# Editing a nanobody against a DUF1292 protein

The target is a DUF1292 domain-containing protein from a Bacillota bacterium.

Target sequence: MGENKTIKIFDENGVEKEVEVIAYFTLAMNNKDYLIYTENKTDANGNVEVYTSEVAHRDDNTTELLGVDDDNVWAEIKKVMIEIAKDGE

Starting nanobody, numbered sequentially along the chain: QVQLVESGGGLVQAGGSLRLSCTASGYISRLESMAWYRQAPGKERELVAAILSQNIVMYADSVKGRFTISRDNTKNTVSLQMDSLKPEDTAVYYCNALIKSDTTGEEEDFWGQGTQVTVSS

Backbone model:
């Protein structure tokens, strides 16, 4: 990671939160946009927690984060994050 | 010929805890990640947690703060500690391993047969 970027997003309940962007990309398999992000928290074992959402672009220029519930999509997102983690070493 | 064997599933009351374990065996060239997925009746299989090679973990939002994934690299074993269990966590939990070929560099997912977790209210 060369640069820390934060963005403000709205969750499914309309609550605004600020997150650090790890990656933003379009998957070729479904032509949808995805965000990998972190709140810079660690789990009980000290591992850095990362999260992923589908990015829906609304007509009012806001973004909405949707859940990912397709294991083929998850498989691709996981591979993207693995490659990012290797590059940051 | 990679095989994944899950254990630790069962019946537990809401608020309780379970620990799942999964061991990968066979010829394992490069283990890129291990993960847990789950599938509830009538729903698609979803990621629960993944542990990647560099002390980075991915969690589903629904398990944030309640589940902890860990890996024992010396035994190719992944565990999932599940605390504060809810009836919504009821599902078949599947172990997954992503393995990269030494020869081709291609990555392949391997899956266990699943273990049932039932959380009663």
């Amino acid at each position: 990671m060369g640069e820390n970027k934060t963005i403000k997003i709205f969750d499914e309940n309309g609550v605004e939160k600020e997150v650090e962007v790890i990656a933003y990309f379009t998957l070729a398999m479904n032509n949808k946009d995805y965000l990998i992000y972190t709140e810079n928290k660690t789990d009980a074992n000290g591992n850095v927690e990362v999260y992923t959402s589908e990015v829906a672009h609304r007509d009012d220029n806001t973004t909405e984060l949707l859940g990912v519930d397709d294991d083929n999509v998850w498989a691709e997102i996981k591979k993207v994050m693995i490659e990012i983690a290797k590059d940051g070493e | 010929q990679v095989q994944l064997v899950e254990s630790g599933g069962g019946l537990v009351q809401a608020g309780g805890s379970l620990r799942l374990s999964c061991t990968a065996s066979g010829y394992i060239s490069r283990l890129e990640s291990m993960a847990w997925y789950r599938q509830a009746p009538g729903k698609e299989r979803e990621l629960v947690a993944a542990i990647l090679s560099q002390n980075i973990v991915m969690y589903a939002d629904s398990v944030k703060g309640r589940f902890t994934i860990s890996r024992d690299n010396t035994k190719n074993t992944v565990s999932l500690q599940m605390d504060s269990l809810k009836p919504e966590d009821t599902a078949v939990y599947y172990c997954n391993a992503l393995i990269k070929s030494d020869t081709t560099g291609e990555e392949e997912d391997f899956w266990g047969q699943g273990t049932q977790v039932t959380v009663s209210s």

All structures and binding outcomes here are computed rather than measured.

## Round 1

The first edits are p.Arg30Lys in CDR1 and p.Leu52Arg in CDR2. Arg30 lies near the like-charged target Lys86, and Leu52 rests against target Met81 and Ile82.

The variant is a far poorer predicted binder than the starting sequence, which remains the parent sequence. No reliable complex emerges. Arg52 probably brings charge onto a hydrophobic helix face, while Lys30 leaves the repulsion unresolved.

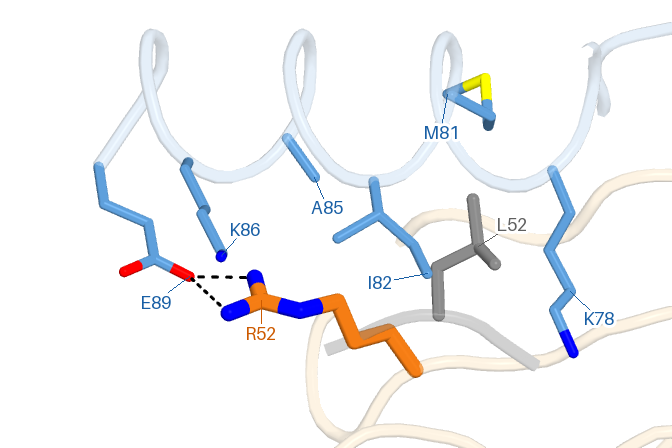
The p.Leu52Arg edit near target Met81 and Ile82, with the old side chain gray, the new one orange and target residues blue. In every panel, a dashed line is a polar contact in that particular model; the text counts only contacts that most of the models share.

## Round 2

This round combines p.Arg30Asp, p.Ser33Lys, p.Val57Pro and p.Met58Asn. Arg30 neighbors target Lys86, and Ser33 grazes target Lys78 and Ile82. Val57 forms backbone hydrogen bonds with target Val48 and Val50, while Met58 contacts target Val50 and Met81.

The edits are predicted to weaken binding greatly and are dropped. The binder's placement is uncertain, but proline lacks an amide hydrogen and could disrupt the backbone pairing.

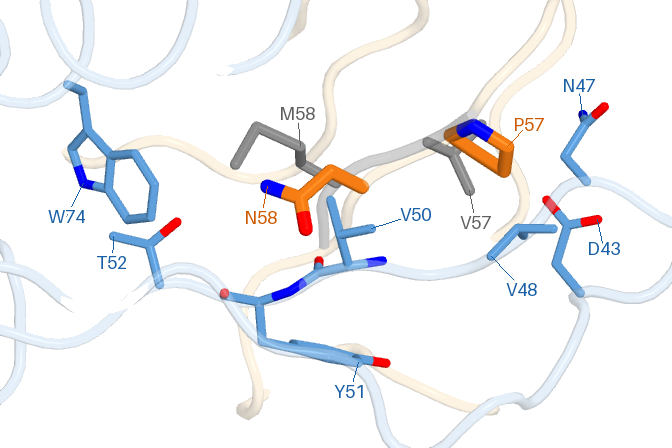
The p.Met58Asn and p.Val57Pro edits, overlaid on the parent pose near target Val48 and Val50.

## Round 3

The edits are p.Leu52Gly, p.Gln54Glu, p.Met58Tyr and p.Glu107Asp. Leu52 and Met58 both touch target Met81, Gln54 hydrogen-bonds to target Glu89, and Glu107 lies near target Glu83.

A much poorer predicted binder results, with no dependable pose, and it is discarded. Glycine may strip away hydrophobic packing, and Glu54 may repel target Glu89.

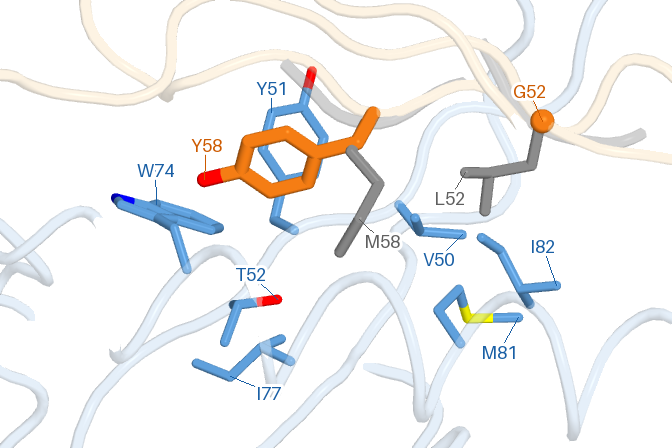
The p.Met58Tyr and p.Leu52Gly edits, overlaid on the parent pose near target Val50, Met81 and Ile82.

## Round 4

Two aspartates enter through p.Arg30Asp and p.Leu98Asp. Arg30 sits near target Lys86, and Leu98 in CDR3 leans on target Lys79.

The pair is predicted to strengthen binding, and the variant becomes the parent sequence. Asp98 forms a salt bridge with target Lys78, while Asp30 makes no lasting contact. Relieving repulsion and adding an ion pair could both suit this lysine-rich helix, though their effects cannot be separated.

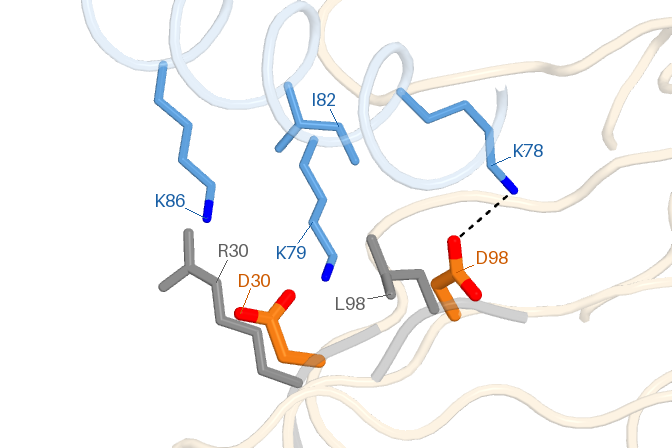
The p.Leu98Asp and p.Arg30Asp edits near target Lys78, Lys79 and Lys86.

## Round 5

Next come p.Ser33Asp, p.Asn55Ile, p.Val57Ala and p.Tyr59Gly. Ser33 brushes the target helix. Asn55, Val57 and Tyr59 pair with the target backbone at Val48 and Val50, and the latter two also touch target Glu49.

This variant is a far poorer predicted binder and is set aside. It cannot be placed reliably. Trimming Val57 and Tyr59 plausibly removes packing that steadies the paired backbones.

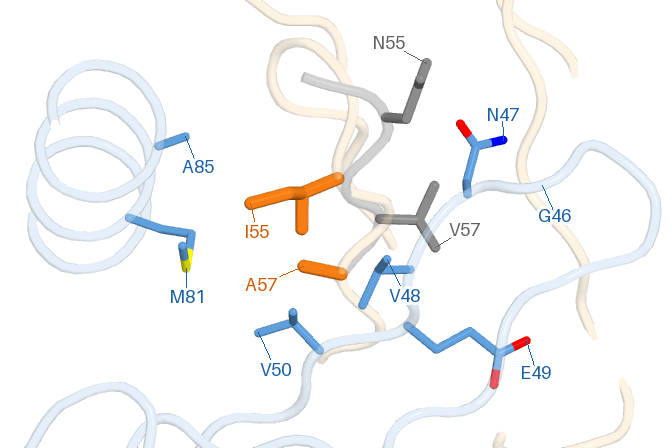
The p.Val57Ala and p.Asn55Ile edits, overlaid on the parent pose near target Val48, Glu49 and Val50.

## Round 6

Here p.Glu32Gly accompanies p.Ser53Arg. Glu32 forms a salt bridge with target Lys86, whereas Ser53 has no regular partner.

Together they are predicted to weaken binding sharply, so the parent sequence stands. Neither new residue holds a contact, and binder Tyr37 loses a hydrogen bond to target Lys78. The salt bridge appears to be given up with nothing in return.

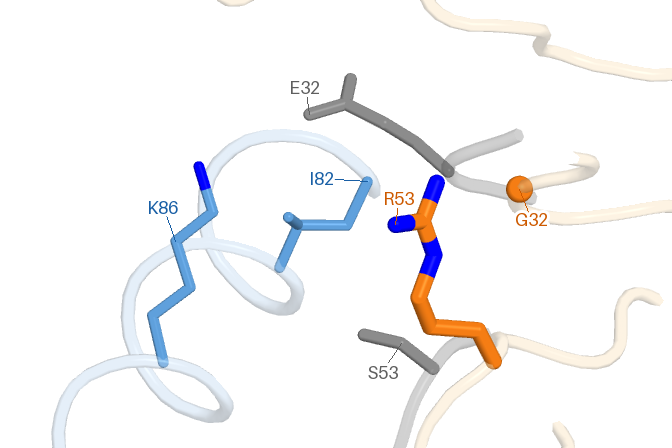
The p.Glu32Gly and p.Ser53Arg edits near target Ile82 and Lys86.

## Round 7

CDR3 receives p.Asn96Glu and p.Glu107Asp. Asn96 hydrogen-bonds to target Lys78, and Glu107 just reaches target Lys79.

Predicted binding is essentially unchanged, and the edits are not kept. Glu96 forms a salt bridge with target Lys78, while Asp107 has no steady partner. Since binder Asp98 already pairs with that lysine, a second carboxylate may add little.

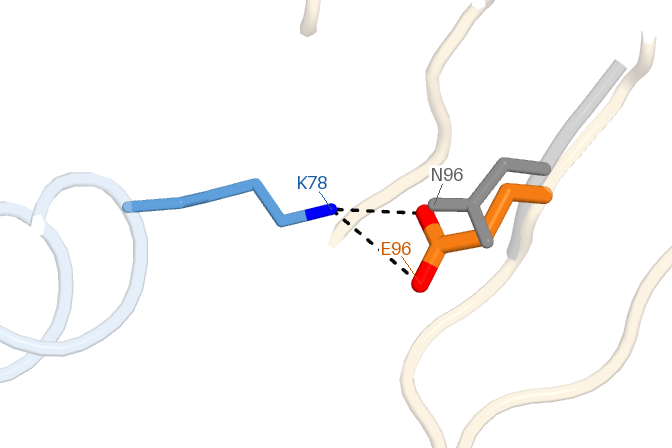
The p.Asn96Glu edit beside target Lys78.

## Round 8

The edits are p.Glu32Asp, p.Ser33Val, p.Leu52Pro and p.Tyr59Thr. Glu32 pairs with target Lys86, Ser33 skims the same helix, Leu52 covers target Met81 and Ile82, and Tyr59 lies against target Glu49 and Tyr51.

The result is a much poorer predicted binder and is dropped. No trustworthy complex is modelled. Proline may distort CDR2, and threonine offers less packing surface than tyrosine.

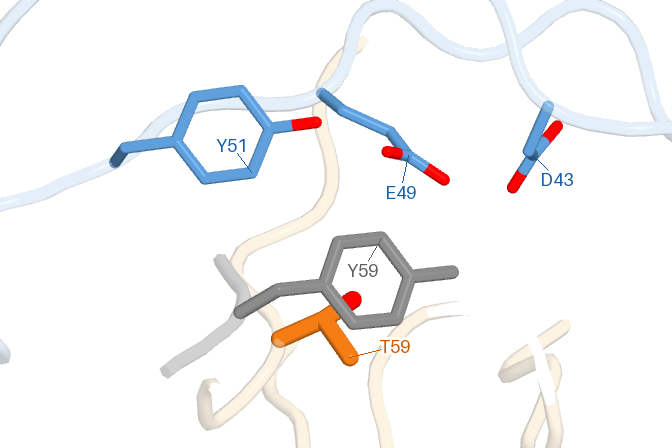
The p.Tyr59Thr edit near target Asp43, Glu49 and Tyr51.

## Round 9

This round joins p.Glu32Gly, p.Ser53Arg, p.Asn96Glu and the reversion p.Asp98Leu. Glu32 pairs with target Lys86, Ser53 has no steady contact, and Asn96 and Asp98 both engage target Lys78.

The combination is a better predicted binder and becomes the parent sequence. The pose shifts: Arg53 lies against target Ala85 and Lys86, Glu96 bridges to target Lys78, and Leu98 meets target Ile82. Glu96 seems to take over the ion pair, freeing position 98 for hydrophobic packing. The two edits from round 6 thus fare differently once positions 96 and 98 also change.

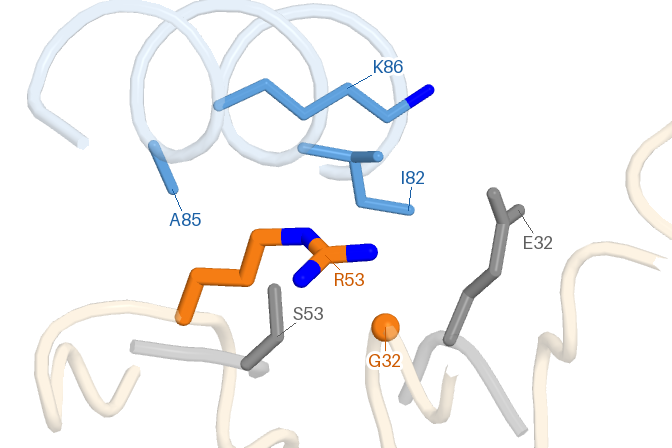
The p.Ser53Arg and p.Glu32Gly edits near target Ile82, Ala85 and Lys86.

## Round 10

Four side chains shrink through p.Leu52Thr, p.Arg53Lys, p.Gln54Asn and p.Glu96Asp. Leu52 touches target Met81 and Ile82, Arg53 touches target Ala85 and Lys86, Gln54 hydrogen-bonds to the backbone of target Ala85, and Glu96 pairs with target Lys78.

These edits are predicted to weaken binding severely and are discarded. Without a reliable pose the cause is unclear, but smaller side chains may fall short of their partners.

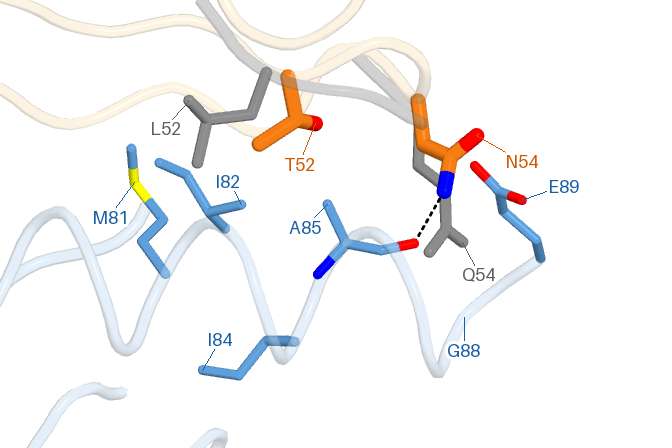
The p.Gln54Asn and p.Leu52Thr edits near target Met81, Ala85 and Glu89.

## Round 11

The edits are p.Ala35Gly, p.Gln54Gly and p.Ile56Phe. Ala35 grazes target Lys78, Gln54 contacts target Ala85, Gly88 and Glu89, and Ile56 sits against target Val50, Met81 and Ala85.

A better predicted binder emerges and becomes the parent sequence. Phe56 keeps the isoleucine's partners and adds target Met1 and Val48. Neither glycine holds a contact, but binder Asp30 gains a salt bridge with target Lys86. The ring probably fills the hydrophobic patch more completely, although the glycines may contribute too.

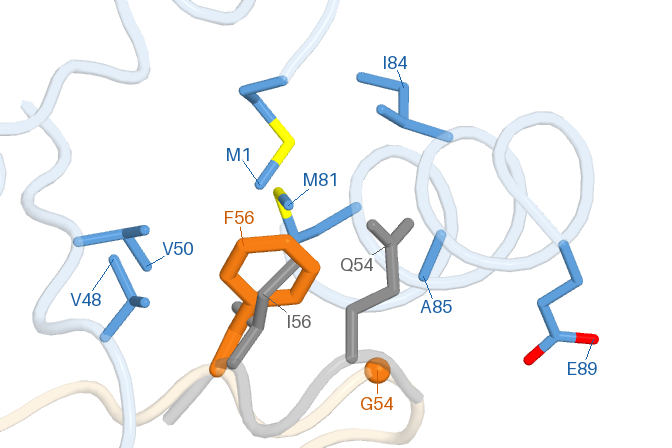
The p.Ile56Phe and p.Gln54Gly edits near target Met1, Val48, Val50, Met81 and Ala85.

## Round 12

Two aromatics enter through p.Ala50Trp and p.Leu52Phe. Ala50 lightly touches target Lys78, and Leu52 now rests on target Lys78 and Met81.

The pair is predicted to weaken binding and is not kept. Both rings contact target Lys78, and Phe52 also covers target Met81 and Ile82. However, binder Asp30 loses its salt bridge, and framework Tyr37 and Arg45 lose packing against target Asp71. The extra bulk may displace the binder.

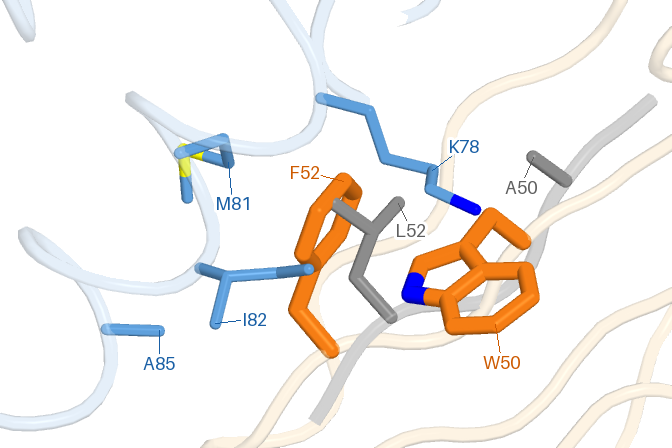
The p.Leu52Phe and p.Ala50Trp edits near target Lys78, Met81 and Ile82.

## Round 13

Starting residues return through p.Asp30Arg, p.Arg53Ser, p.Phe56Ile and p.Glu96Asn. Asp30, Arg53 and Glu96 form salt bridges with target Lys86, Glu89 and Lys78, respectively, and Phe56 occupies the hydrophobic patch.

The variant is a far poorer predicted binder, so the parent sequence stands. All three bridges disappear, though Asn96 hydrogen-bonds to target Lys78, and Ile56 misses target Met1 and Val48. Losses of charge pairing and packing probably combine.

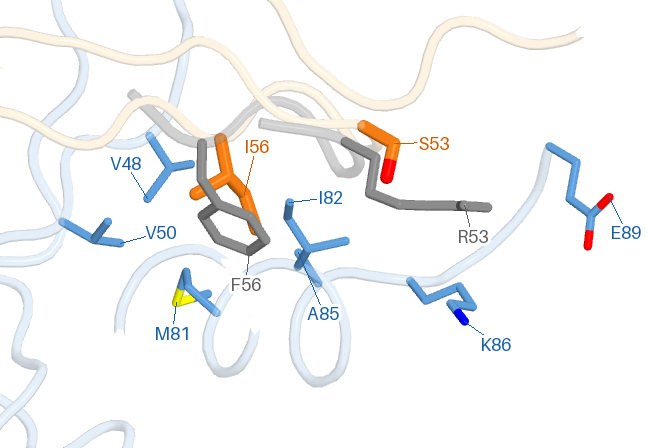
The p.Phe56Ile and p.Arg53Ser edits near target Val48, Met81 and Glu89.

## Round 14

This round applies p.Arg53Ser, p.Phe56Ile and p.Val57Thr. Arg53 contacts target Ile82, Lys86 and Glu89, Phe56 fills the patch around target Val50, and Val57 touches target Asp43, Asn47 and Glu49.

The set is predicted to weaken binding greatly and is dropped. Ser53 only brushes the helix, and Ile56 retains just target Val50 and Met81. Thr57 preserves the backbone bonds but packs only against target Asn47, suggesting that backbone pairing needs side-chain support.

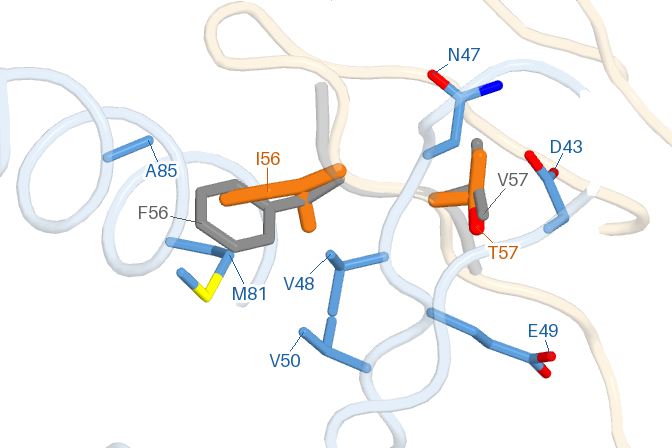
The p.Val57Thr and p.Phe56Ile edits near target Asn47, Val50 and Met81.

## Round 15

Here the edits are p.Gly54Pro and p.Phe56Tyr. Gly54 has no steady partner, while Phe56 contacts target Met1, Val48, Val50, Met81 and Ala85.

This is a poorer predicted binder and is set aside. Pro54 grazes target Ala85, Tyr56 loses target Met1 and Ala85, and binder Arg53 loses its helix packing and salt bridge. Proline may constrain the loop, or the hydroxyl may suit the nonpolar patch badly.

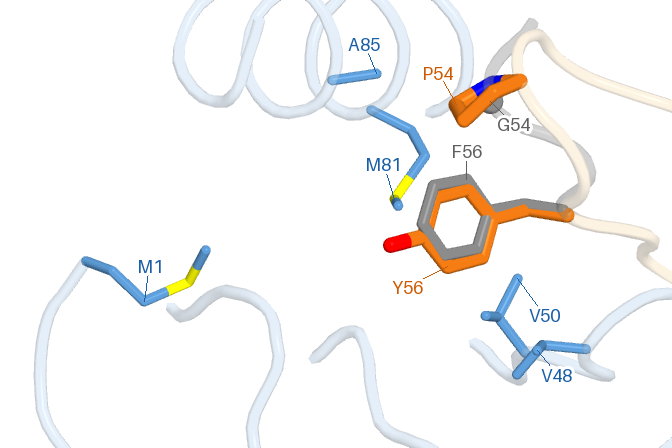
The p.Phe56Tyr and p.Gly54Pro edits near target Met1, Val48 and Ala85.

## Round 16

The edits are p.Ser33Val, p.Arg53Thr, p.Asn55Leu and p.Phe56Ser. Ser33 skims target Lys78 and Ile82, Arg53 bridges to target Glu89, Asn55 pairs with the backbone of target Val48, and Phe56 covers the hydrophobic patch.

They are predicted to weaken binding sharply and are discarded. Val33 packs more firmly, but Thr53 disengages, Leu55 loses the backbone bond, and Ser56 touches only target Val50. The CDR2 losses likely outweigh any gain.

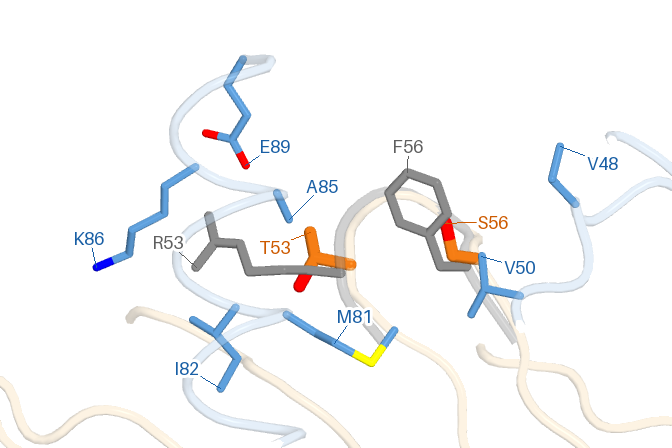
The p.Phe56Ser and p.Arg53Thr edits near target Val50, Met81 and Glu89.

## Round 17

This round pairs p.Ser33Tyr with p.Val57Leu. Ser33 lightly contacts target Lys78 and Ile82, and Val57 lies against target Asp43, Asn47 and Glu49.

The variant is a much poorer predicted binder and is not kept. Tyr33 presses on both helix residues, while Leu57 keeps the backbone bonds but packs only against target Asn47. Binder Leu52 loses target Lys78, and framework packing against target Asp71 disappears. Either larger side chain may crowd the interface.

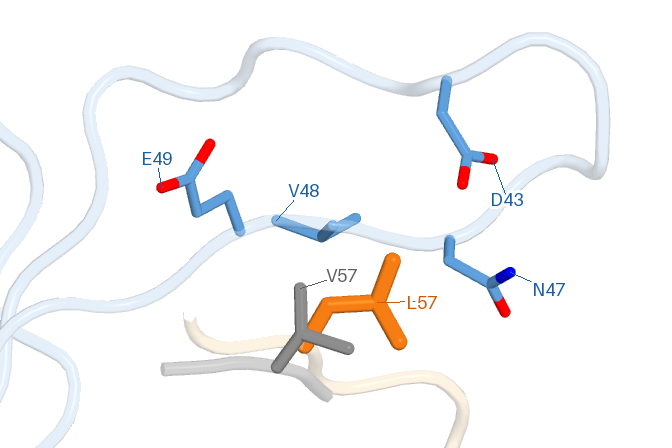
The p.Val57Leu edit near target Asp43, Asn47 and Glu49.

## What the predictions favor

The best design comes from round 11 and is a far better predicted binder than the start, with a confidently modelled interface. It carries p.Arg30Asp, p.Glu32Gly, p.Ala35Gly, p.Ser53Arg, p.Gln54Gly, p.Ile56Phe and p.Asn96Glu.

Final sequence: QVQLVESGGGLVQAGGSLRLSCTASGYISDLGSMGWYRQAPGKERELVAAILRGNFVMYADSVKGRFTISRDNTKNTVSLQMDSLKPEDTAVYYCEALIKSDTTGEEEDFWGQGTQVTVSS

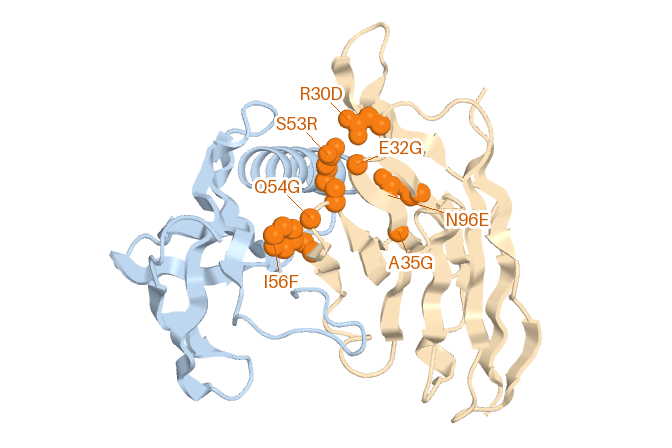
The final complex, with the target pale blue, the binder pale orange and side chains that differ from the start as orange spheres.

The predictions favor a binder centered on CDR2, with Asn55 and Val57 pairing backbones with target Val48 and Val50, and Tyr59 resting against target Asp43 and Glu49. The nonpolar surface around target Met81 is best served by phenylalanine at binder position 56, alongside Leu52 and Met58. Binder Leu98 covers target Ile82, while framework Tyr37, Arg45 and Leu47 extend the interface to target Asp71 and Trp74.

Around this core, the predictions favor complementary charges: acidic side chains at binder positions 30 and 96 for target Lys86 and Lys78, and arginine at 53 for target Glu89.

They disfavor prolines in CDR2, replacements for Leu52 or Val57, smaller or more polar side chains at 56 and 59, and added bulk at 33 or 50. These edits all come in combinations, so each individual preference remains an inference.